The starting design was a 121-residue nanobody set against a largely helical patch of an Hpt domain protein from Cyanophyceae.

Target sequence: MLKAHGRQDYTDTLSTETLSTEFDWQQLQQLAGGDAEFEAELLAMFLNDARNSLRLLEGAIASKKLETIESVAHSLRGASANVGASAIANTAFELEHAARAGKTFSAFGLVREIDSYCQKIQAQLQAQI

Starting nanobody: QVQLVESGGGLVQAGGSLRLSCAASGFTFDDSFMWWYRQAPGKEREWVAAIFGIYDRKWYADSVKGRFTISRDNAKNTVYLQMNSLKPEDTAVYYCNVNVGETGRDEPEYWGQGTQVTVSA

Folding the sequences together gives this model.
């Protein structure tokens, strides 16, 4: 059951110059047809999927399963681009290439960067109670 | 220069225990990802366990989960592999491994010389 709360549009808050380079809020607004509740639902679903991907990536790095790192990063890049998570999409692109080059040290650093971006998005969603 | 030196291998009966050590030097130990691998005669080198120092995160291959424990002592720049309930199929040379570098740069890989573990039936 969807929450029936009204909620404030936080795109202006997160669209500060620093945040707007990390996230394309217009992309999300267009995807959701301008419906702020649907935007929040799309982000929540994306964050859940992204956190699952991060868990898979950590395990794959630990076992040096480079093809798994590449595949999961590729999928995360596409999902991130769809919702406007530009920083995550760009970082996932770098992660995909690091995996192809066998760079496990860089790959873990990039996974931590993606996690940091996810935490920022999660904090924004929680501020909309 | 990066050095990894494994020790603690030996001969043990099935069901027994051994503790391997990997003494490390020549890189920033505290924030490194370190691995144990093993290679049985005629087989490819296989991953056993990994540890990431900053967060104390640990990972294990399915074949050793519940029997092996990886740990580290940052004061001694040493990674350990506690191996319990050993089986003949654990017989192998055990190697310590690290990738050293900075994000976006070449990441040379280093291996120790290995330590032999032999588990008799």
């Amino acid at each position: 059951m969807l929450k029936a709360h009204g909620r404030q549009d936080y795109t202006d808050t997160l669209s500060t110059e620093t945040l707007s380079t990390e996230f394309d809020w217009q992309q999300l607004q267009q995807l959701a047809g301008g419906d702020a509740e649907f935007e929040a639902e799309l982000l929540a679903m994306f964050l859940n999927d992204a956190r699952n991907s991060l868990r898979l990536l950590e395990g794959a790095i630990a076992s040096k399963k480079l093809e798994t790192i590449e595949s999961v990063a590729h999928s995360l890049r596409g999902a991130s681009a769809n919702v406007g998570a530009s920083a995550i999409a760009n970082t996932a692109f770098e992660l995909e290439h690091a995996a192809r080059a066998g760079k496990t040290f860089s790959a873990f650093g990039l996974v931590r960067e993606i996690d940091s971006y996810c935490q920022k998005i999660q904090a924004q969603l929680q501020a909309q109670i | 220069q990066v050095q990894l030196v494994e020790s603690g291998g030996g001969l043990v009966q099935a069901g027994g225990s051994l503790r391997l050590s990997c003494a490390a030097s020549g890189f920033t130990f505290d924030d490194s990802f370190m691995w144990w691998y093993r290679q049985a005669p005629g087989k490819e080198r296989e991953w056993v366990a990994a540890i990431f120092g900053i967060y104390d995160r640990k990972w294990y291959a399915d074949s050793v989960k519940g029997r092996f424990t990886i740990s580290r002592d940052n004061a001694k720049n040493t990674v350990y592999l506690q191996m319990n309930s050993l089986k003949p199929e654990d017989t192998a040379v055990y190697y310590c491994n690290v990738n050293v570098g900075e994000t976006g740069r070449d990441e040379p890989e280093y291996w120790g010389q290995g330590t032999q573990v032999t588990v008799s039936a």

Numbering runs sequentially along each chain, not by an antibody scheme. Every structure and effect on binding described here was computed, not measured.

The nanobody's Phe33, Trp35, Trp47, Ala50 and Trp59 gathered around target Ala62, while its Asn97, Asn99 and Glu109 made polar contacts with target Lys64. In CDR2, Phe52 lay against target Phe108 and Tyr55 against target Arg112. In CDR3, Glu107 engaged the target stretch from Lys103 to Ser106.

## Position 57

The first mutant had serine in place of Arg57, a CDR2 residue that formed a salt bridge with target Glu58. Its predicted association with the target was favored over that of the starting design, and it became the working design.

Ser57 made no lasting contact, but binder Phe52 took over target Ile61 and Ala62 from Phe33, which now met target Phe105. This repacking may have outweighed the lost salt bridge.

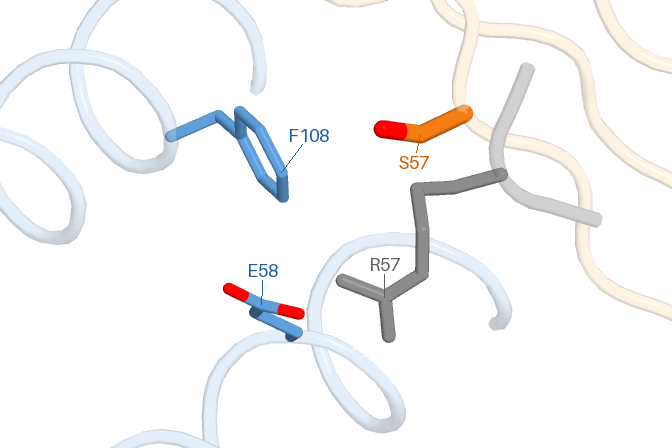
Serine (orange) in place of Arg57 (gray), with target Glu58 and Phe108 (blue). These views use one predicted model apiece and draw its polar contacts as dashes; the text counts only contacts that most of the models share.

## Positions 33 and 101

Next came alanine in place of Phe33, which rested on target Phe105 and Phe108, and leucine in place of Gly101, which grazed Phe105. There was reason to expect weaker binding.

The nanobody shifted, with Ala33 keeping only target Phe108 and Leu101 reaching target Arg112. Losing the CDR1 ring may have loosened the fit, though this mutant could not separate the replacements.

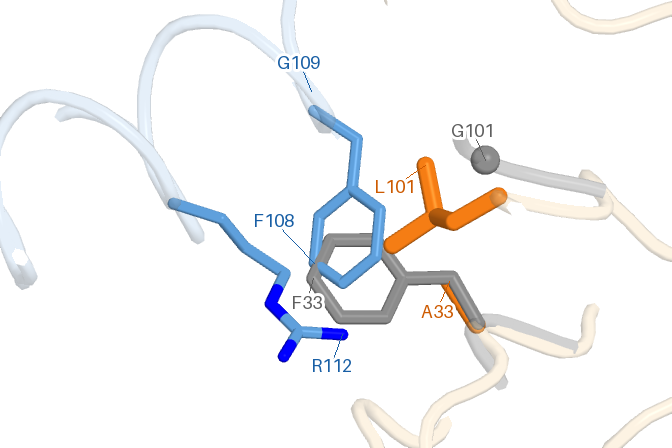
Alanine in place of Phe33 and leucine in place of Gly101 near target Phe108 and Arg112, with the old binder laid onto the new pose.

## Position 107

Asparagine went in place of Glu107, which hydrogen-bonded to the backbone of target Thr104, Phe105 and Ser106 and to the Ser106 side chain. Carrying it, the binder was predicted to be greatly impaired in binding.

No reliable pose emerged. The shorter, neutral amide probably could not reproduce the carboxylate's hydrogen bonds.

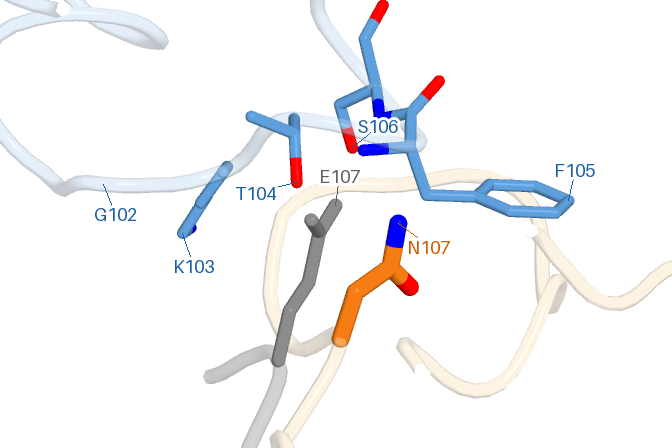
Asparagine in place of Glu107, laid onto the earlier pose beside target residues Gly102 to Ser106.

## Positions 33 and 52

This mutant combined histidine in place of Phe33, which touched target Phe105 and Phe108, with tyrosine in place of Phe52, which touched target Ile61, Ala62 and Phe108. With both applied, modelled binding was reduced.

His33 kept both partners, while Tyr52 lost target Ile61 and hydrogen-bonded to the backbone of Ala62. More polar rings may suit this hydrophobic patch less well.

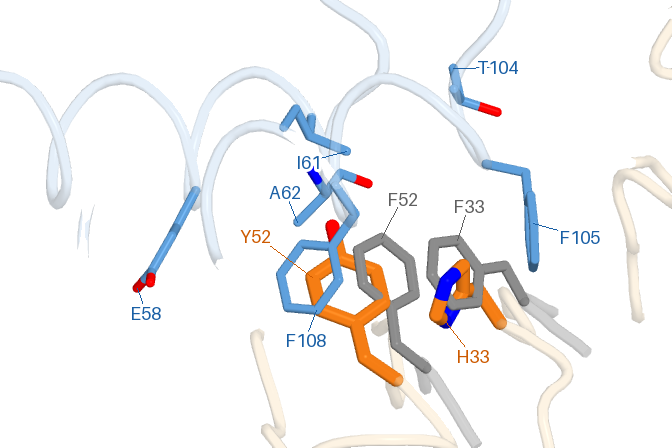
Tyrosine in place of Phe52 and histidine in place of Phe33, with target Ile61, Ala62, Phe105 and Phe108.

## Position 55

Histidine was tried in place of Tyr55, which lay against target Phe108 and Arg112. Predicted association was strongly disfavored relative to the working design.

The binder could not be placed with confidence. The smaller ring may have been a poor substitute for tyrosine's broad face, which suits both aromatic and arginine neighbors.

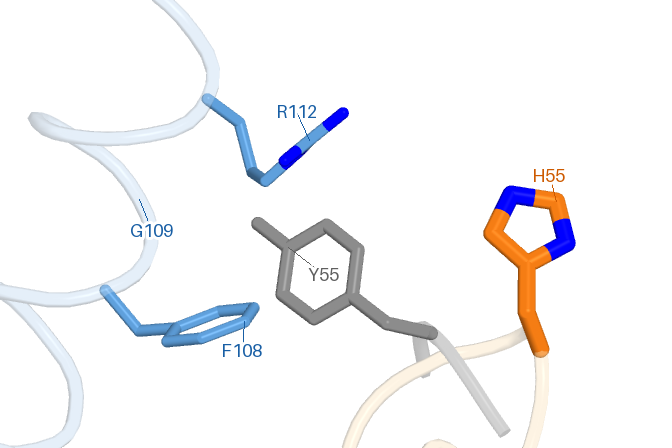
Histidine in place of Tyr55, laid onto the earlier pose near target Phe108 and Arg112.

## Position 101

Leucine in place of Gly101, the CDR3 residue that grazed target Phe105, now appeared alone. Binding was expected to be neither stronger nor weaker, and the working design kept its glycine.

Leu101 settled against target Phe105 without evident benefit. Its harmlessness here suggested that the earlier loss came from Ala33 or from the pairing.

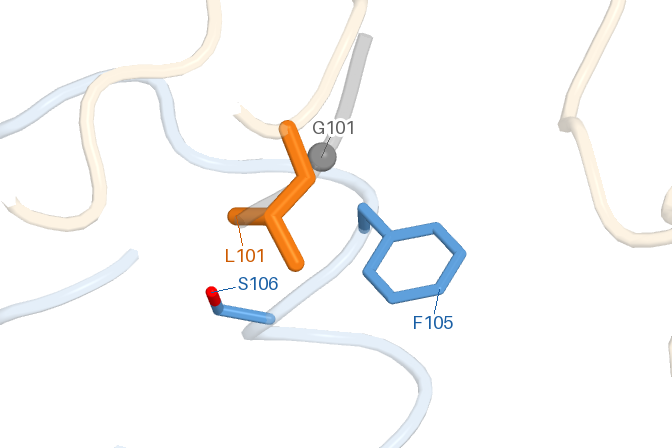
Leucine in place of Gly101, with target Phe105 and Ser106.

## Position 55 again

Serine in place of Tyr55 removed the ring that met target Phe108 and Arg112. Carrying it, the binder was severely impaired in computed binding.

Ser55 held no steady contact, and binder Phe52 lost target Ile61 and Ala62. The tyrosine therefore seemed to support neighboring packing as well as its own.

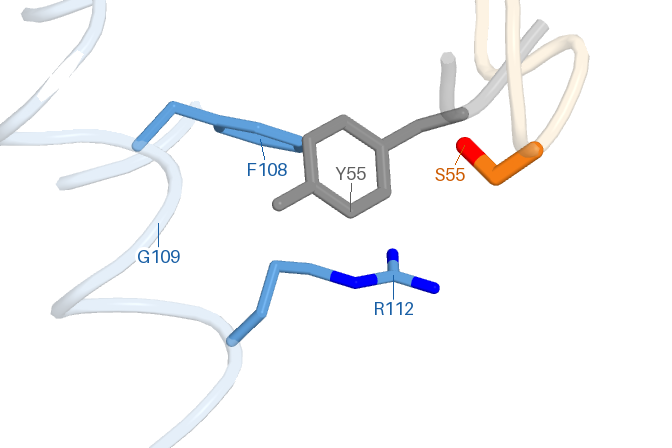
Serine in place of Tyr55, with target Phe108 and Arg112.

## Position 57 again

Tyrosine went in place of Ser57, which had no regular target partner. With this replacement, predicted binding was reduced.

Tyr57 reached target Phe108, but binder Tyr55 lost both Phe108 and Arg112. The two tyrosines may have competed for one surface.

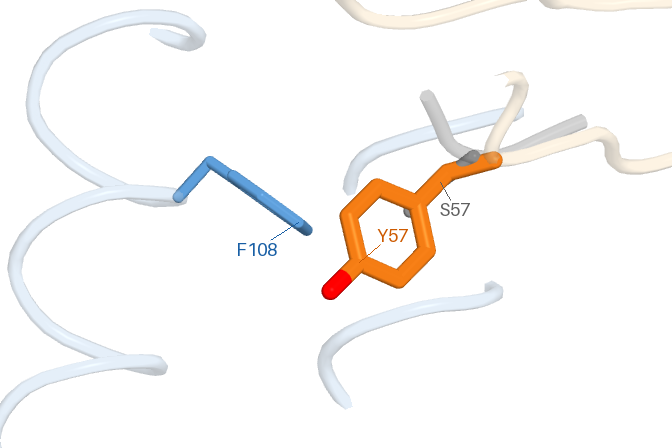
Tyrosine in place of Ser57, with target Phe108.

## Positions 54 and 101

Tyrosine in place of Ile54, a CDR2 residue without steady contact, accompanied leucine in place of Gly101, at the edge of target Phe105. Predicted association was favored over the working design, and both replacements were carried forward.

Both new side chains lay against target Phe105, plausibly burying more of its ring. Since leucine alone had changed little, the gain appeared to need Tyr54, by itself or with Leu101.

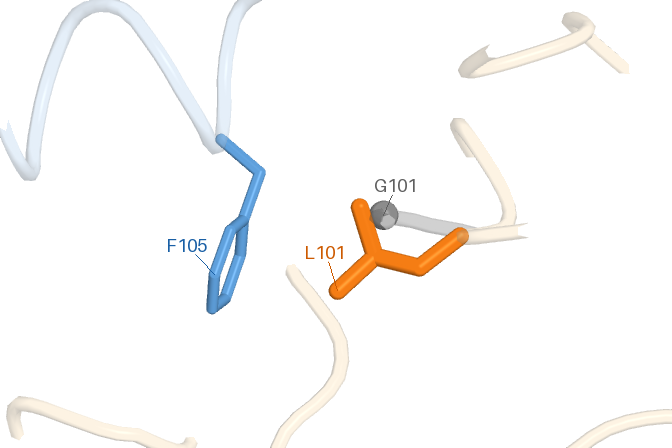
Leucine in place of Gly101, with target Phe105.

## Positions 55 and 107

Serine in place of Tyr55 came with valine in place of Glu107, altering the partners of target Phe108 and Arg112 and of target Lys103 to Ser106. There was reason to expect far weaker binding.

No dependable pose was found, consistent with the earlier losses at each position. Valine's side chain cannot form hydrogen bonds at all.

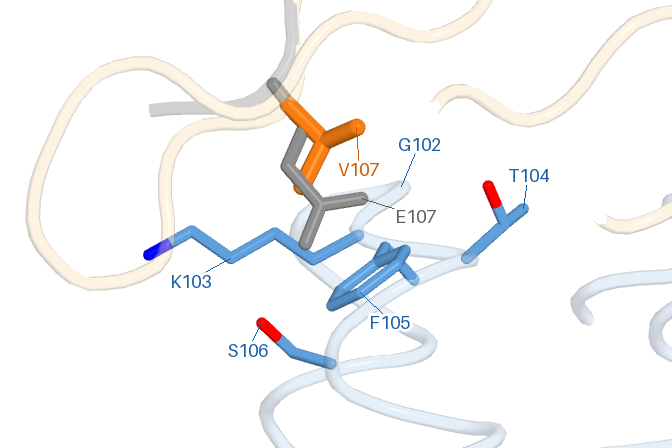
Valine in place of Glu107, laid onto the earlier pose beside target residues Gly102 to Ser106.

## Position 53

Leucine was put in place of Gly53, a CDR2 residue with no sustained target contact. The binder emerged greatly impaired in predicted binding.

Leu53 found no partner either. Binder Phe52 surrendered target Ile61 and Ala62 to Phe33, which left target Phe105, undoing the repacking seen with Ser57. Glycine may permit a loop shape that leucine cannot adopt.

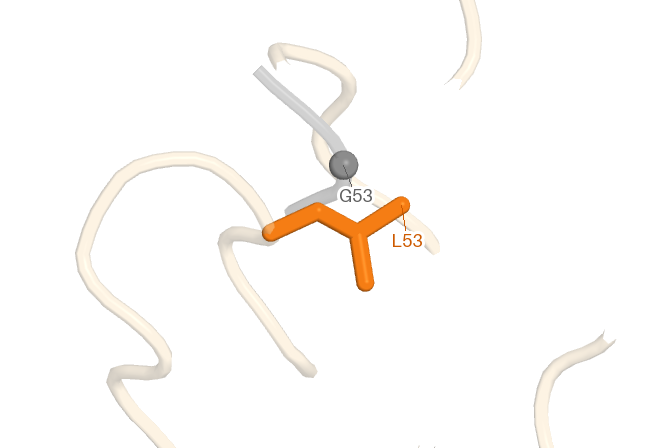
Leucine in place of Gly53, with no target residue close enough to draw.

## Positions 31 and 101

This mutant had phenylalanine in place of Asp31, which brushed target Phe105 from CDR1, and aspartate in place of Leu101, which rested on that ring. With both applied, modelled binding was sharply reduced.

Phe31 still only brushed the ring, and Asp101 lost contact. A charge beside this hydrophobic surface was a plausible cost, although neither replacement was tested alone.

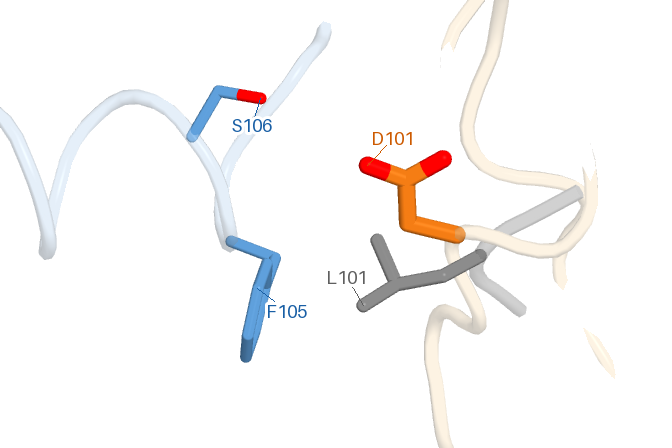
Aspartate in place of Leu101, with target Phe105 and Ser106.

## Position 107 again

Asparagine in place of Glu107 recurred in the updated working design, where the glutamate still gripped target Thr104 to Ser106. Predicted association was again strongly disfavored.

The pose was once more uncertain, suggesting that added packing around target Phe105 could not replace those hydrogen bonds.

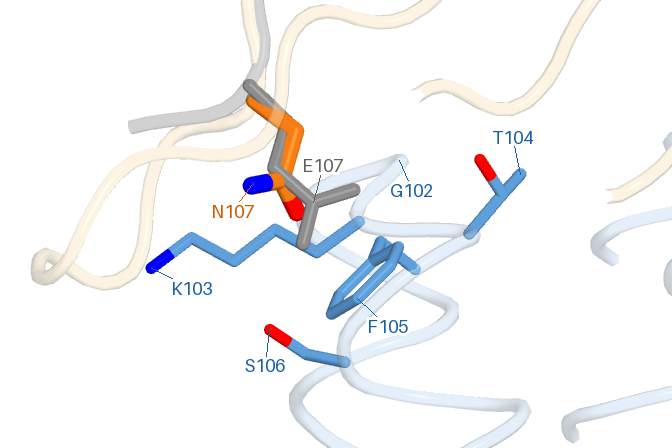
Asparagine in place of Glu107, overlaid on the working design's pose beside target residues Gly102 to Ser106.

## Positions 50 and 55

Leucine went in place of both Ala50, which touched target Ala62, and Tyr55, which touched target Phe108 and Arg112. The pair was expected to make binding much weaker.

There was no trustworthy pose to explain why. Crowding at position 50, loss of the ring at 55, or both could have been responsible.

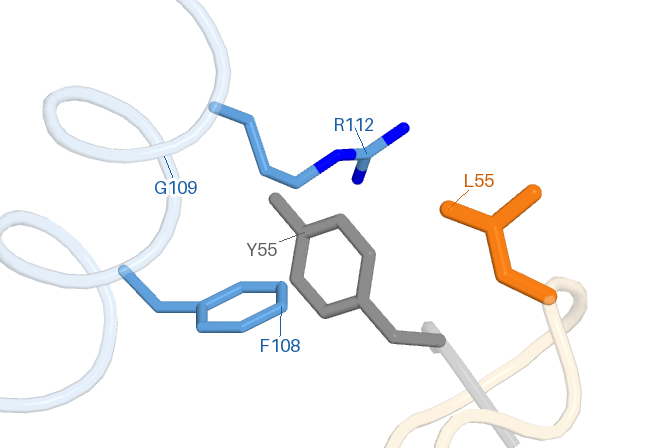
Leucine in place of Tyr55, with target Phe108 and Arg112.

## Positions 33 and 59

Tyrosine in place of Phe33, then touching target Thr104, Phe105 and Phe108, was paired with valine in place of Trp59, which covered target Ala62 and Phe108. Carrying both, the binder was heavily impaired in computed binding.

It took up no convincing pose. The added hydroxyl may have fitted poorly, or the small valine may have left a gap.

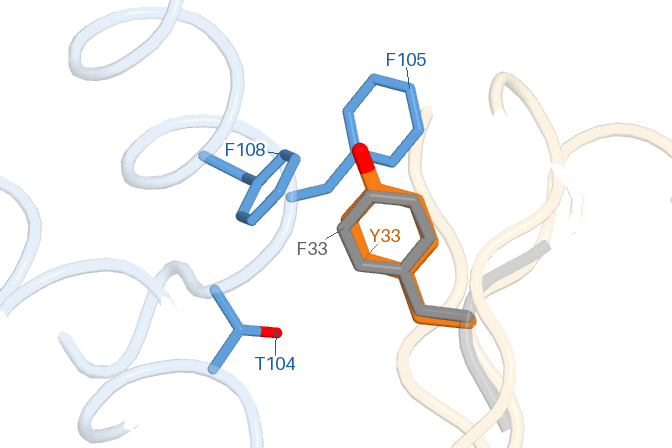
Tyrosine in place of Phe33, laid onto the earlier pose near target Thr104, Phe105 and Phe108.

## Position 33

Isoleucine went in place of Phe33, the neighbor of target Thr104, Phe105 and Phe108. With it applied, predicted binding was enhanced, and the mutant became the working design.

Ile33 retained only target Phe108, and binder Trp35 and Trp59 lost target Thr104 and Phe108, respectively. However, binder Tyr54 reached target Arg112, while Phe52 met target Glu58 and Ser57 hydrogen-bonded to it. A compact hydrophobic side chain, still bulkier than alanine, may have let CDR2 settle better.

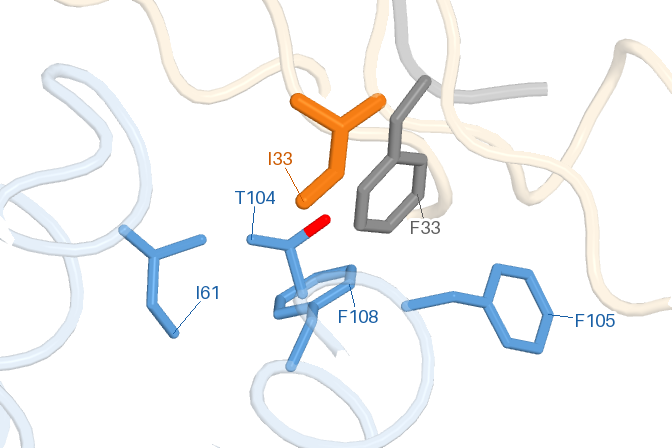
Isoleucine in place of Phe33, with target Ile61, Thr104, Phe105 and Phe108.

## Position 99

Leucine was tried in place of Asn99, which hydrogen-bonded from CDR3 to target Lys64 and Thr104. Predicted association was strongly disfavored relative to the working design.

Leu99 leaned on target Thr104 and Phe105, and binder Tyr37 gained a hydrogen bond to target Lys64. These contacts apparently did not repay the loss of asparagine's polar bridge.

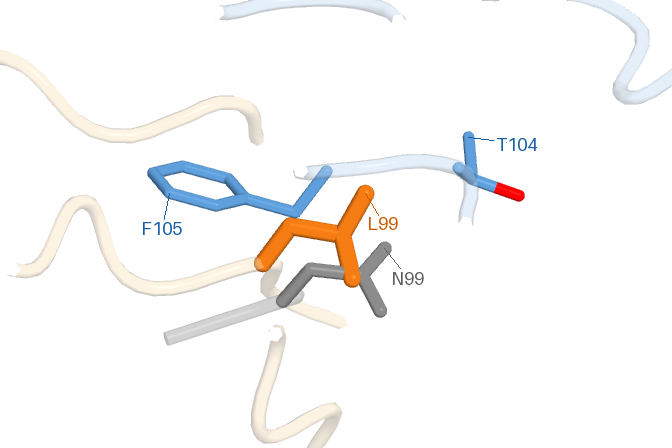
Leucine in place of Asn99 near target Thr104 and Phe105, with the old binder laid onto the new pose.

## The resulting design

The best design carried Ile33, Tyr54, Ser57 and Leu101. Its predicted binding was far better than that of the start, with moderate confidence in the modelled interface.

Final sequence: QVQLVESGGGLVQAGGSLRLSCAASGFTFDDSIMWWYRQAPGKEREWVAAIFGYYDSKWYADSVKGRFTISRDNAKNTVYLQMNSLKPEDTAVYYCNVNVLETGRDEPEYWGQGTQVTVSA

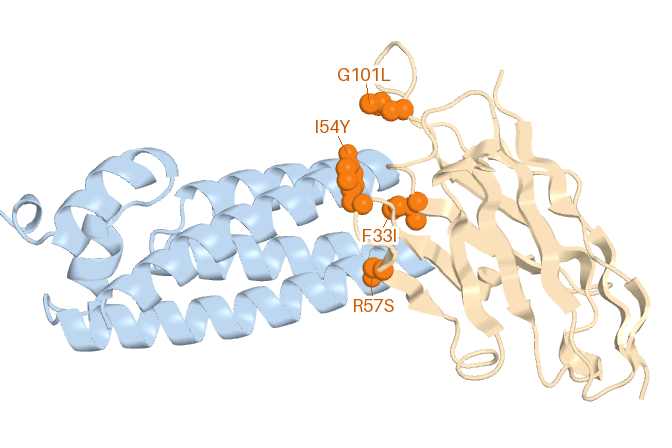
The final complex, with the target pale blue, the binder pale orange and the changed side chains as orange spheres.

For this target, the predictions favored polar anchors in CDR3: glutamate at 107 for the backbone of target Thr104 to Ser106, and asparagine at 99 for target Lys64 and Thr104. Binder Asn97 and Glu109 also held that lysine, and Trp35 and Trp47 held the backbone of target Ala62, but these four were never varied.

Beside the anchors, the predictions favored nonpolar and aromatic packing: Ile33 and Phe52 on target Phe108, Ala50 and Trp59 on target Ala62, and Tyr54 on target Arg112 together with Leu101 on target Phe105. Small residues did best at binder positions 53 and 57. Tyrosine was preferred at 55 whenever it was challenged, although it was not among the final contacts.

The changes to avoid were trading anchoring hydrogen bonds for hydrophobic contact, adding bulk at 53 or 57, and shrinking Tyr55. Less certainly, since the evidence came from paired replacements, the predictions also discouraged added polarity at 33, 52 and 101.